# Fitting a nanobody to a hemerythrin-like protein

The target is a hemerythrin-like domain-containing protein from Agaricomycetes fungi. The site is largely helical, with aromatic and aliphatic side chains among polar ones, and takes in some loop residues.

Target sequence: MSRIVSTIRSLAQRPYFSNLFSSSRATKRPQSPTNSITTMSTSAMEERRWNRLSEHMNQFHEHFKREFNELYDLADGSFNKRGMNLRLYLRKADDLCRFLTNHHTIEERHVFPLLGKRMPEFRANKEHIKSHQGIHDGLDKLTALLEKWKADPKEYSPEDMRACLDSWREVLFIHLDAEVRDLGGENLKKYWTLKEVERFPF

Starting nanobody: QVKLEESGGGLVQAGGSLRLSCAASGRTELIQAVGWFRQTPGKERELVAAIDLLIDLIHYADSVKGRFTISRDNAKSTVYLQMNSLKPEDTAVYYCAAKLYLSPNNYWGPGTQVTVSS

Predicted complex (target, then binder):
Amino acid sequence: MSRIVSTIRSLAQRPYFSNLFSSSRATKRPQSPTNSITTMSTSAMEERRWNRLSEHMNQFHEHFKREFNELYDLADGSFNKRGMNLRLYLRKADDLCRFLTNHHTIEERHVFPLLGKRMPEFRANKEHIKSHQGIHDGLDKLTALLEKWKADPKEYSPEDMRACLDSWREVLFIHLDAEVRDLGGENLKKYWTLKEVERFPF
Amino acid sequence: QVKLEESGGGLVQAGGSLRLSCAASGRTELIQAVGWFRQTPGKERELVAAIDLLIDLIHYADSVKGRFTISRDNAKSTVYLQMNSLKPEDTAVYYCAAKLYLSPNNYWGPGTQVTVSS
């Protein structure tokens, strides 16, 4: 029922899905017949293979940053100018909490353990896990405020919303950027071969 | 690690409706997105509708907007494509595809034929 209001997001949806479902392997070479002056394309294709994880991760992270910033900018009631009432605004915030929580849960269960076999920054009690803990604390604070305001909308406070978001913005944004950097091909090369990276279960 | 199976295809008269199902099995918790594609002979596969299950983003091709609806049932690990007001030009083999989180490859179902007669 509740999905009706957010049919159009800040993401460019068609290119998003086209990129998502395109093969990153060279199983479908462009039919650039004779104009394949792109001999550099072999090197560029290899670089893309090295950066597969960071590029994919960055798509999620840029989405989260945009949603976070939008919640902050609209917190003063200007969501009404976007056609949202308070209930829809709070729903948008709740969606971000749920998506970030799920995103980090998948990383901690399925991504970090494999990478941590060789890469120290992904091991327990290291940079990324500690950042996730700080972000989870921020999400808990936001979730508690959202539950309060859903139960009593008159209690909504733009100041409390912005203070909450400000309290964990830096931890979130620094982490999102640091994770993409650490998943970059230049870092992966220190620990893995390209074949190993391409054989990850993710 | 994921297997997809479409169902719900068949023959229908123009103006009719069909609902396609894409049932997933295996490591379904890692499915990021599901897309419905269609293909007519001699042409490339066309993305018809897609949903990103991790951020609830949905896309429809212009040719099907307002007639087709993509939805999901997480308990059944199934994604649906409700196709209403069908036209003869909707005739194609319909495939579902799943993209796993961070995976470089798509997983595809075997496809189901949809035929819309005038």

All structures and outcomes here are computed, with each change judged from a predicted complex rather than an experiment. Numbering runs sequentially along each chain, not by an antibody scheme. Every swap is in the binder and is compared with the parent sequence, the best design up to that point.

## Trial 1

Does L102I, in CDR3, make a better or a worse predicted binder? Neither; it stays comparable, and the parent sequence stands. Like leucine, isoleucine lies against the target's L53, H56, M57 and F202. It adds target F60 and trades a backbone hydrogen bond to target R52 for one to F202. This hydrophobic patch seems to accept either shape.

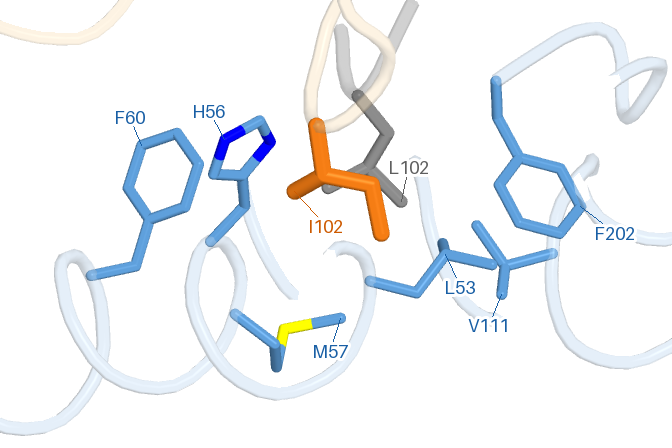
L102I beside target L53, M57 and F202, with the old side chain gray, the new one orange and target residues blue. Dashes in these pictures mark polar contacts in a single prediction; the description keeps to bonds found in a majority of the models.

## Trial 2

Is the predicted effect of N105Y, in CDR3, enhancing, neutral or detrimental? Enhancing, and the swap is kept. Asparagine only grazes target R25, whereas the broader tyrosine rests on target S24. The binder also repositions, gaining contacts with target F17, F21 and P201 while losing hydrogen bonds to H56 and H110, so the benefit may extend beyond the ring.

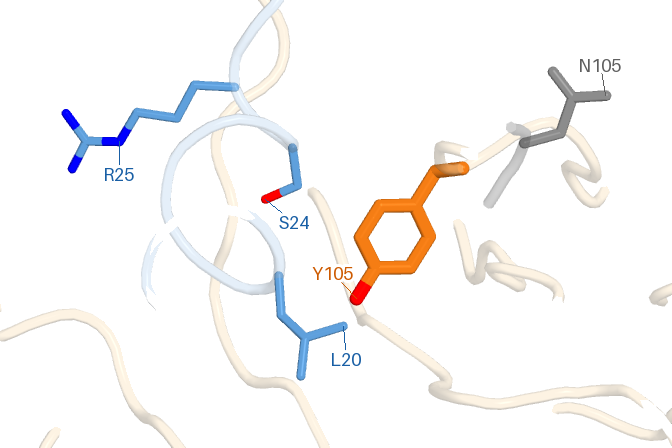
N105Y with target L20, S24 and R25.

## Trial 3

True or false: D52N with D56G, in CDR2, favors predicted binding. True, and both carry forward. Neither position makes much contact before or after. The pose changes, however, moving binder I55 from target F17 and F99 onto F60, H63 and F64. Shedding two negative charges near a hydrophobic surface may help, as may glycine's flexibility; the effects cannot be separated.

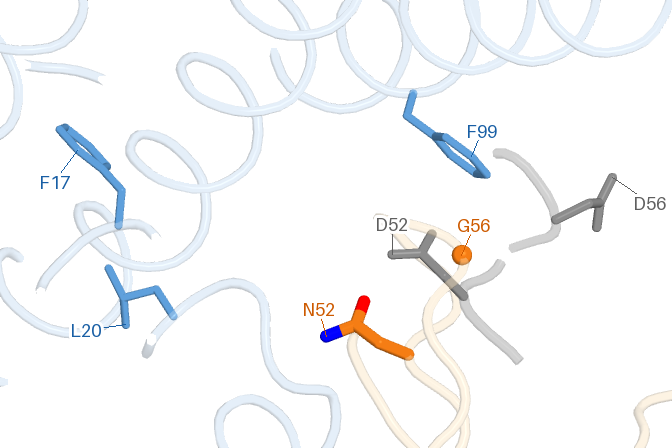
D52N and D56G with target F17, L20 and F99.

## Trial 4

If the binder carries L57V, in CDR2, is binding predicted to strengthen? No, it weakens, and leucine stays. Leucine reaches target H63, while the shorter valine meets target F17 and F21 in a shifted pose. The extra reach probably matters.

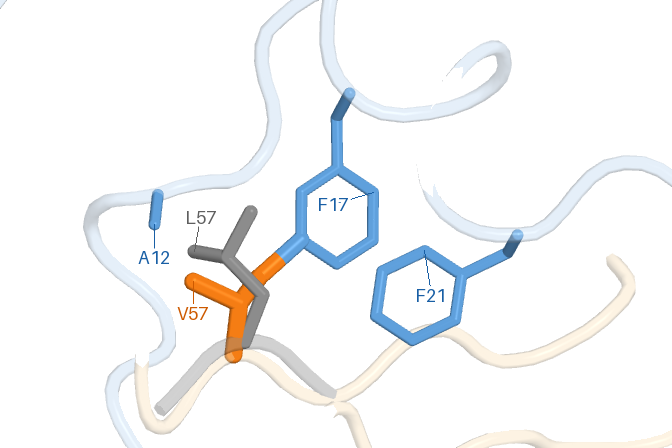
L57V with target A12, F17 and F21, the old binder laid onto the new pose.

## Trial 5

Do I55L and Y101F make a better or a worse predicted binder? A better one, which becomes the parent sequence. In CDR2, L55 retains target F60, H63 and F64 and adds L20. In CDR3, F101 keeps the ring among target M57, F60, H103, I106, E107 and V111, giving up tyrosine's hydrogen bonds to H103 and E107 and its contact with F202. Those bonds appear dispensable, though either swap could supply the gain.

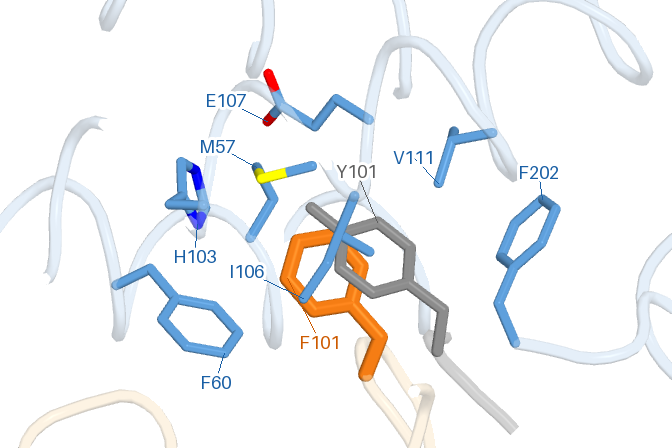
Y101F among target M57, F60, H103, I106 and E107.

## Trial 6

How does L30E with G56R affect predicted affinity? It is strongly detrimental, and both are dropped. In CDR1, E30 keeps leucine's contact with target H110 and adds a hydrogen bond. R56, replacing a glycine that hardly meets the target, lies on target F99 and forms a salt bridge with D95, but also approaches R91 and R98. Repulsion from those arginines may outweigh the new bonds, although E30 could contribute.

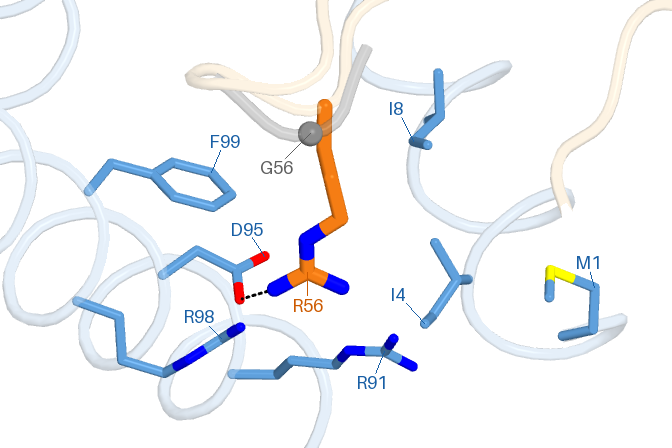
G56R near target R91, D95, R98 and F99.

## Trial 7

True or false: E29Y with L54R favors modelled binding. False; the pair disfavors it and is set aside. Position 29, in CDR1, touches target H110 either way. In CDR2, R54 keeps leucine's contacts with target F60 and I106 and adds a hydrogen bond to N102. Placing a charge against hydrophobic residues is a plausible cost, but is not tested alone.

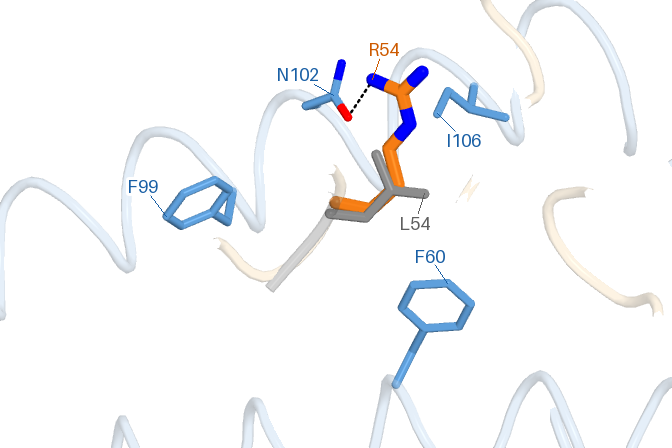
L54R with target F60, N102 and I106.

## Trial 8

With L54Y and L102S, is binding expected to get stronger? No, it is far weaker, and the parent sequence remains. The variant has no reliable pose to inspect. Tyrosine may crowd target F60 and I106, while small, polar serine probably cannot cover the patch around target L53, M57 and F202.

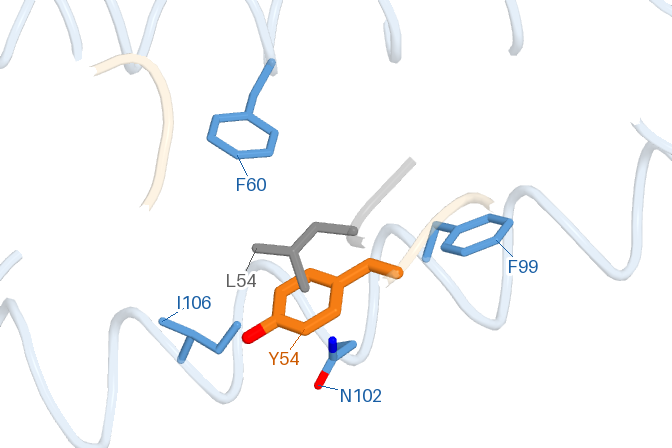
L54Y near target F60 and I106, the variant laid onto the earlier design's pose.

## Trial 9

Do Q32N and L54M make a better or a worse predicted binder? Neither, so they are not adopted. In CDR1, the shorter amide still touches target F60. Methionine, flexible and nonpolar, reproduces leucine's contacts with target F60 and I106, consistent with the similar outcome.

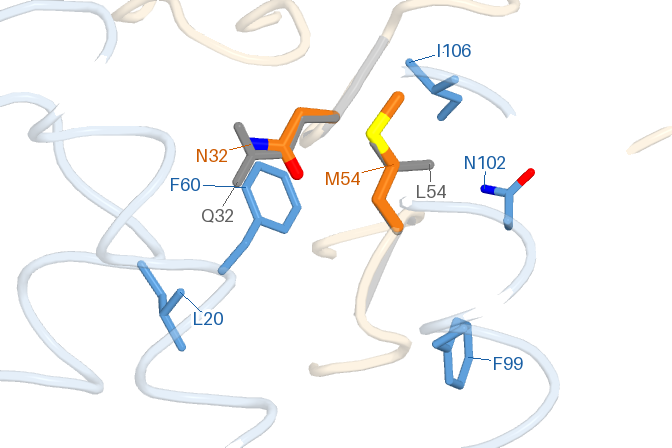
L54M and Q32N with target L20, F60 and I106.

## Trial 10

Is K99L with F101H, in CDR3, predicted to be enhancing, neutral or detrimental? Severely detrimental; neither is kept, and no dependable pose emerges. Binder K99 only brushes the target, whereas F101 is surrounded by it. A smaller, more polar ring beside target M57, F60 and I106 is the likelier problem, though K99L is not cleared.

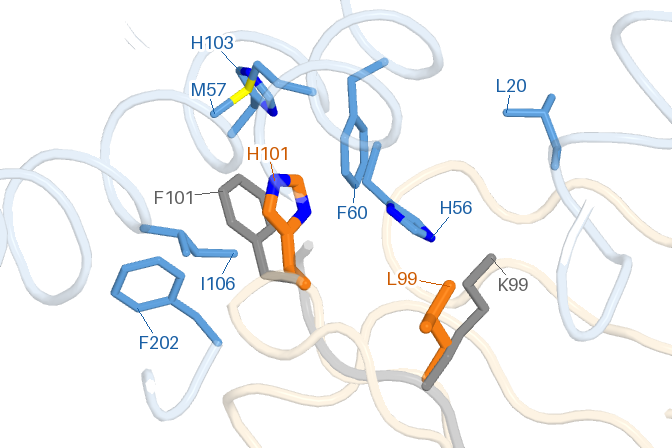
F101H and K99L near target H56, F60 and I106, the variant laid onto the earlier design's pose.

## Trial 11

True or false: F101Y with L102N favors predicted binding. False; it strongly disfavors it, and both are discarded. The complex cannot be placed with confidence. Earlier parent sequences accommodate Y101, so suspicion falls mainly on N102, which brings a polar amide to leucine's place against target L53, M57, F60 and F202.

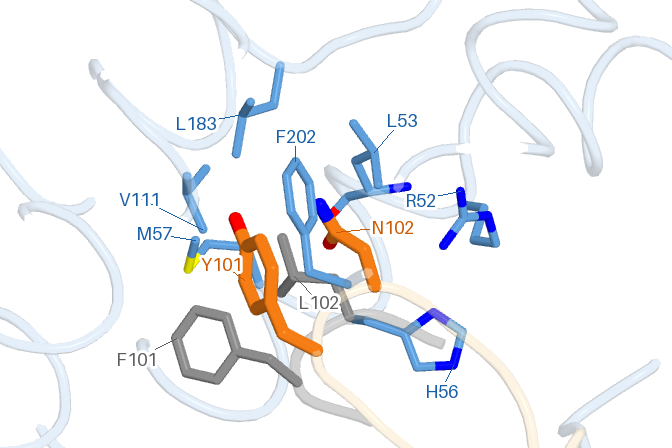
F101Y and L102N near target L53, M57 and F202, the variant laid onto the earlier design's pose.

## Trial 12

If the binder carries Q32V and G56L, does modelled binding strengthen? No, it weakens sharply, and the parent sequence holds. V32 still touches target F60. Binder L56 and L55 both gain target F99, but binder L57 loses target H63 and binder L102 loses target F60. Replacing glycine may disturb the neighboring packing, though valine's share is unknown.

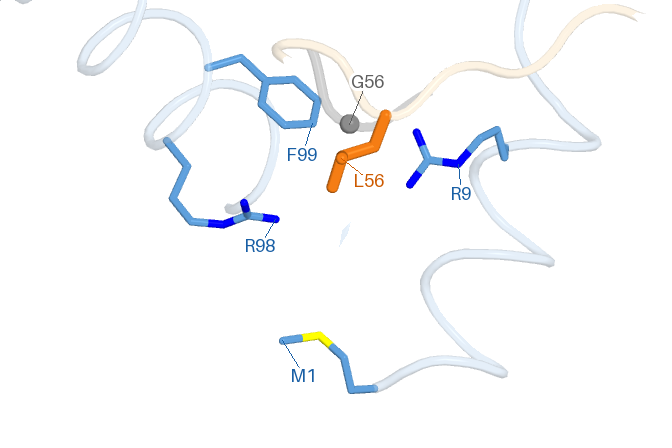
G56L with target R9, R98 and F99.

## Trial 13

Does L102F make a better or a worse predicted binder? A much worse one, so leucine remains. The ring keeps most of leucine's partners but exchanges target F60 for V111 and adds a backbone hydrogen bond to F202. The pose shifts, and binder S103 loses its hydrogen bond to target R52. This lone swap suggests that size matters here as well as hydrophobicity.

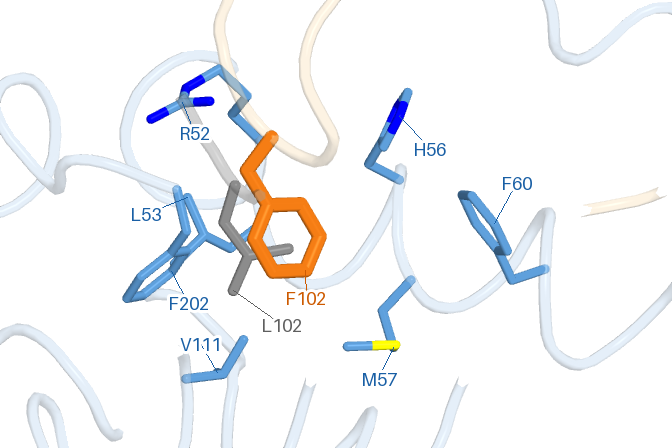
L102F with target R52, F60, V111 and F202.

## Trial 14

How does Q32F with L57W affect computed affinity? It is heavily detrimental, and neither carries forward. F32 still meets target F60. W57 retains target F17 and F21 but trades I8 and H63 for F99. As the binder moves, its L54 and L55 both leave target F60, suggesting that the added bulk displaces useful packing.

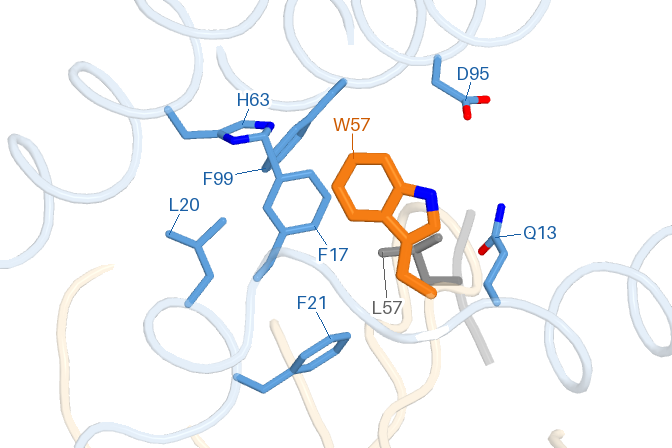
L57W with target F17, F21, H63 and F99.

## Trial 15

True or false: L54I favors predicted binding. False; it disfavors it, and leucine is retained. Isoleucine keeps target F60 and I106 and even adds H103, so the contacts do not explain the loss. Branching close to the backbone may suit this position less well.

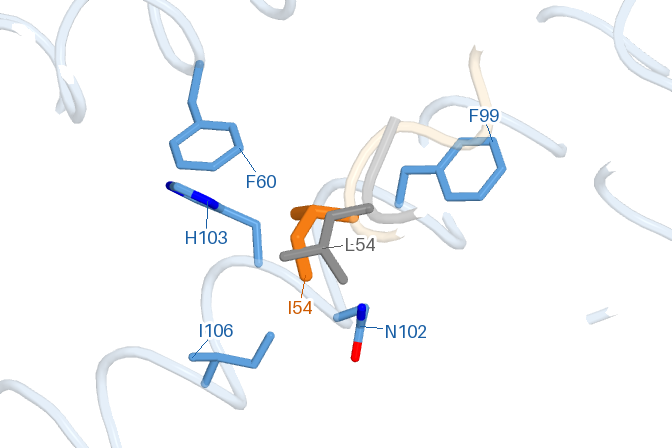
L54I with target F60, H103 and I106.

## Trial 16

With F101T and Y105D, is binding expected to strengthen? No, it weakens greatly, and both are rejected. Threonine only skims the pocket that phenylalanine fills. In the parent sequence, Y105 rests on target S22 and S23 and hydrogen-bonds to the backbone of F21; aspartate merely grazes S24. The pose shifts, and losing either ring could be responsible.

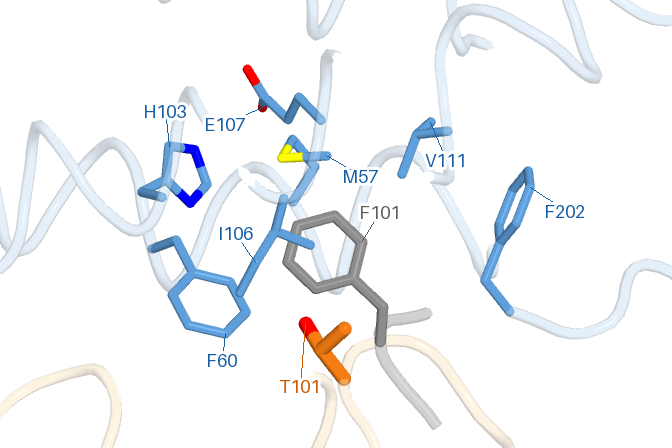
F101T with target F60, I106 and F202.

## Trial 17

Do N52K and F101M make a better or a worse predicted binder? A far worse one, with no trustworthy pose, so the parent sequence stays. Lysine introduces charge where binder N52 now lies against target F21. Methionine is nonpolar but lacks the flat ring that sits between target F60 and I106. Either change could be costly.

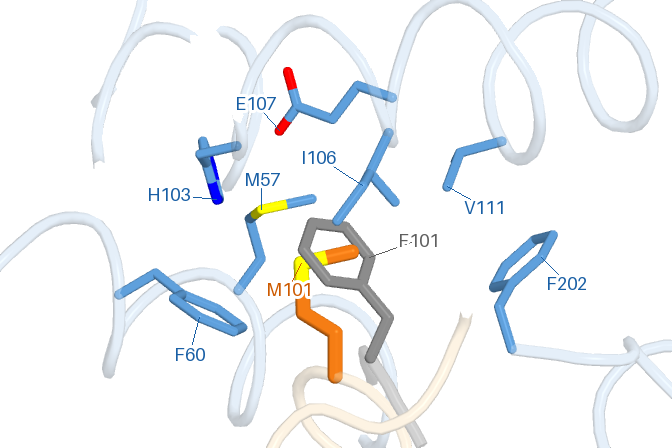
F101M near target M57, F60 and I106, the variant laid onto the earlier design's pose.

## Trial 18

Is I51V, in CDR2, predicted to be enhancing, neutral or detrimental? Neutral, and it is not adopted. Both side chains make only glancing contact with target F21, so removing one carbon probably changes little.

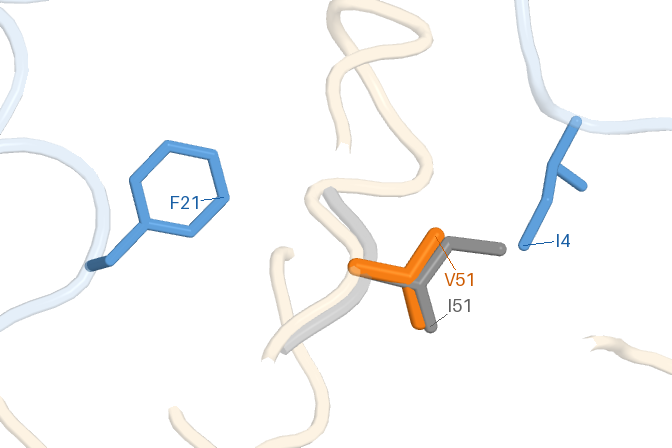
I51V with target I4 and F21.

## What this target wants

The best design comes from trial 5 and carries D52N, I55L, D56G, Y101F and N105Y. Its modelled interface is confident, and it is predicted to bind far better than the start.

Final sequence: QVKLEESGGGLVQAGGSLRLSCAASGRTELIQAVGWFRQTPGKERELVAAINLLLGLIHYADSVKGRFTISRDNAKSTVYLQMNSLKPEDTAVYYCAAKLFLSPYNYWGPGTQVTVSS

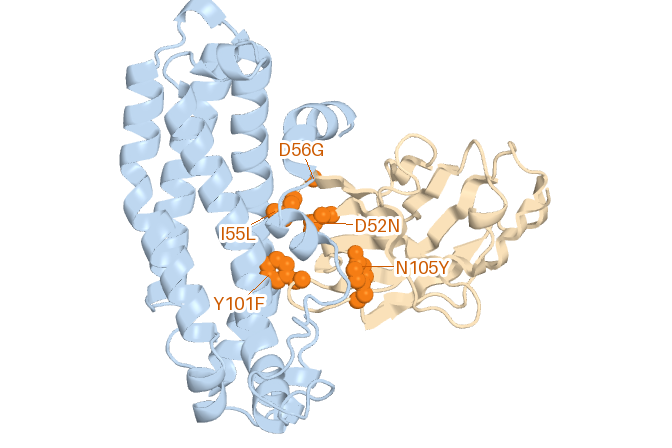
The final complex, with the target pale blue, the binder pale orange and side chains that differ from the start as orange spheres.

The predictions favor hydrophobic side chains of fitting shape around target F60. In CDR3, they favor phenylalanine at 101, beside target H103, I106 and V111, with tyrosine also accommodated. Position 102 suits leucine against target L53, M57 and F202, and isoleucine is comparable in the starting design. Tyrosine is favored at 105, along the target's F21 to S23 stretch.

In CDR2, the favored arrangement has leucines at 54, 55 and 57, covering target I106, F64 and H63 respectively, with neutral asparagine at 52 and glycine at 56. Methionine appears tolerated at 54. In CDR1, R27, E29 and L30 meet target H110, and an amide at 32 touches F60.

The predictions argue directly against phenylalanine at 102, isoleucine at 54 and valine at 57. Paired swaps caution, less certainly, against polar residues at 102, histidine or nonaromatic residues at 101, large side chains at 56 and tryptophan at 57. Added hydrogen bonds or a salt bridge do not by themselves ensure better predicted binding.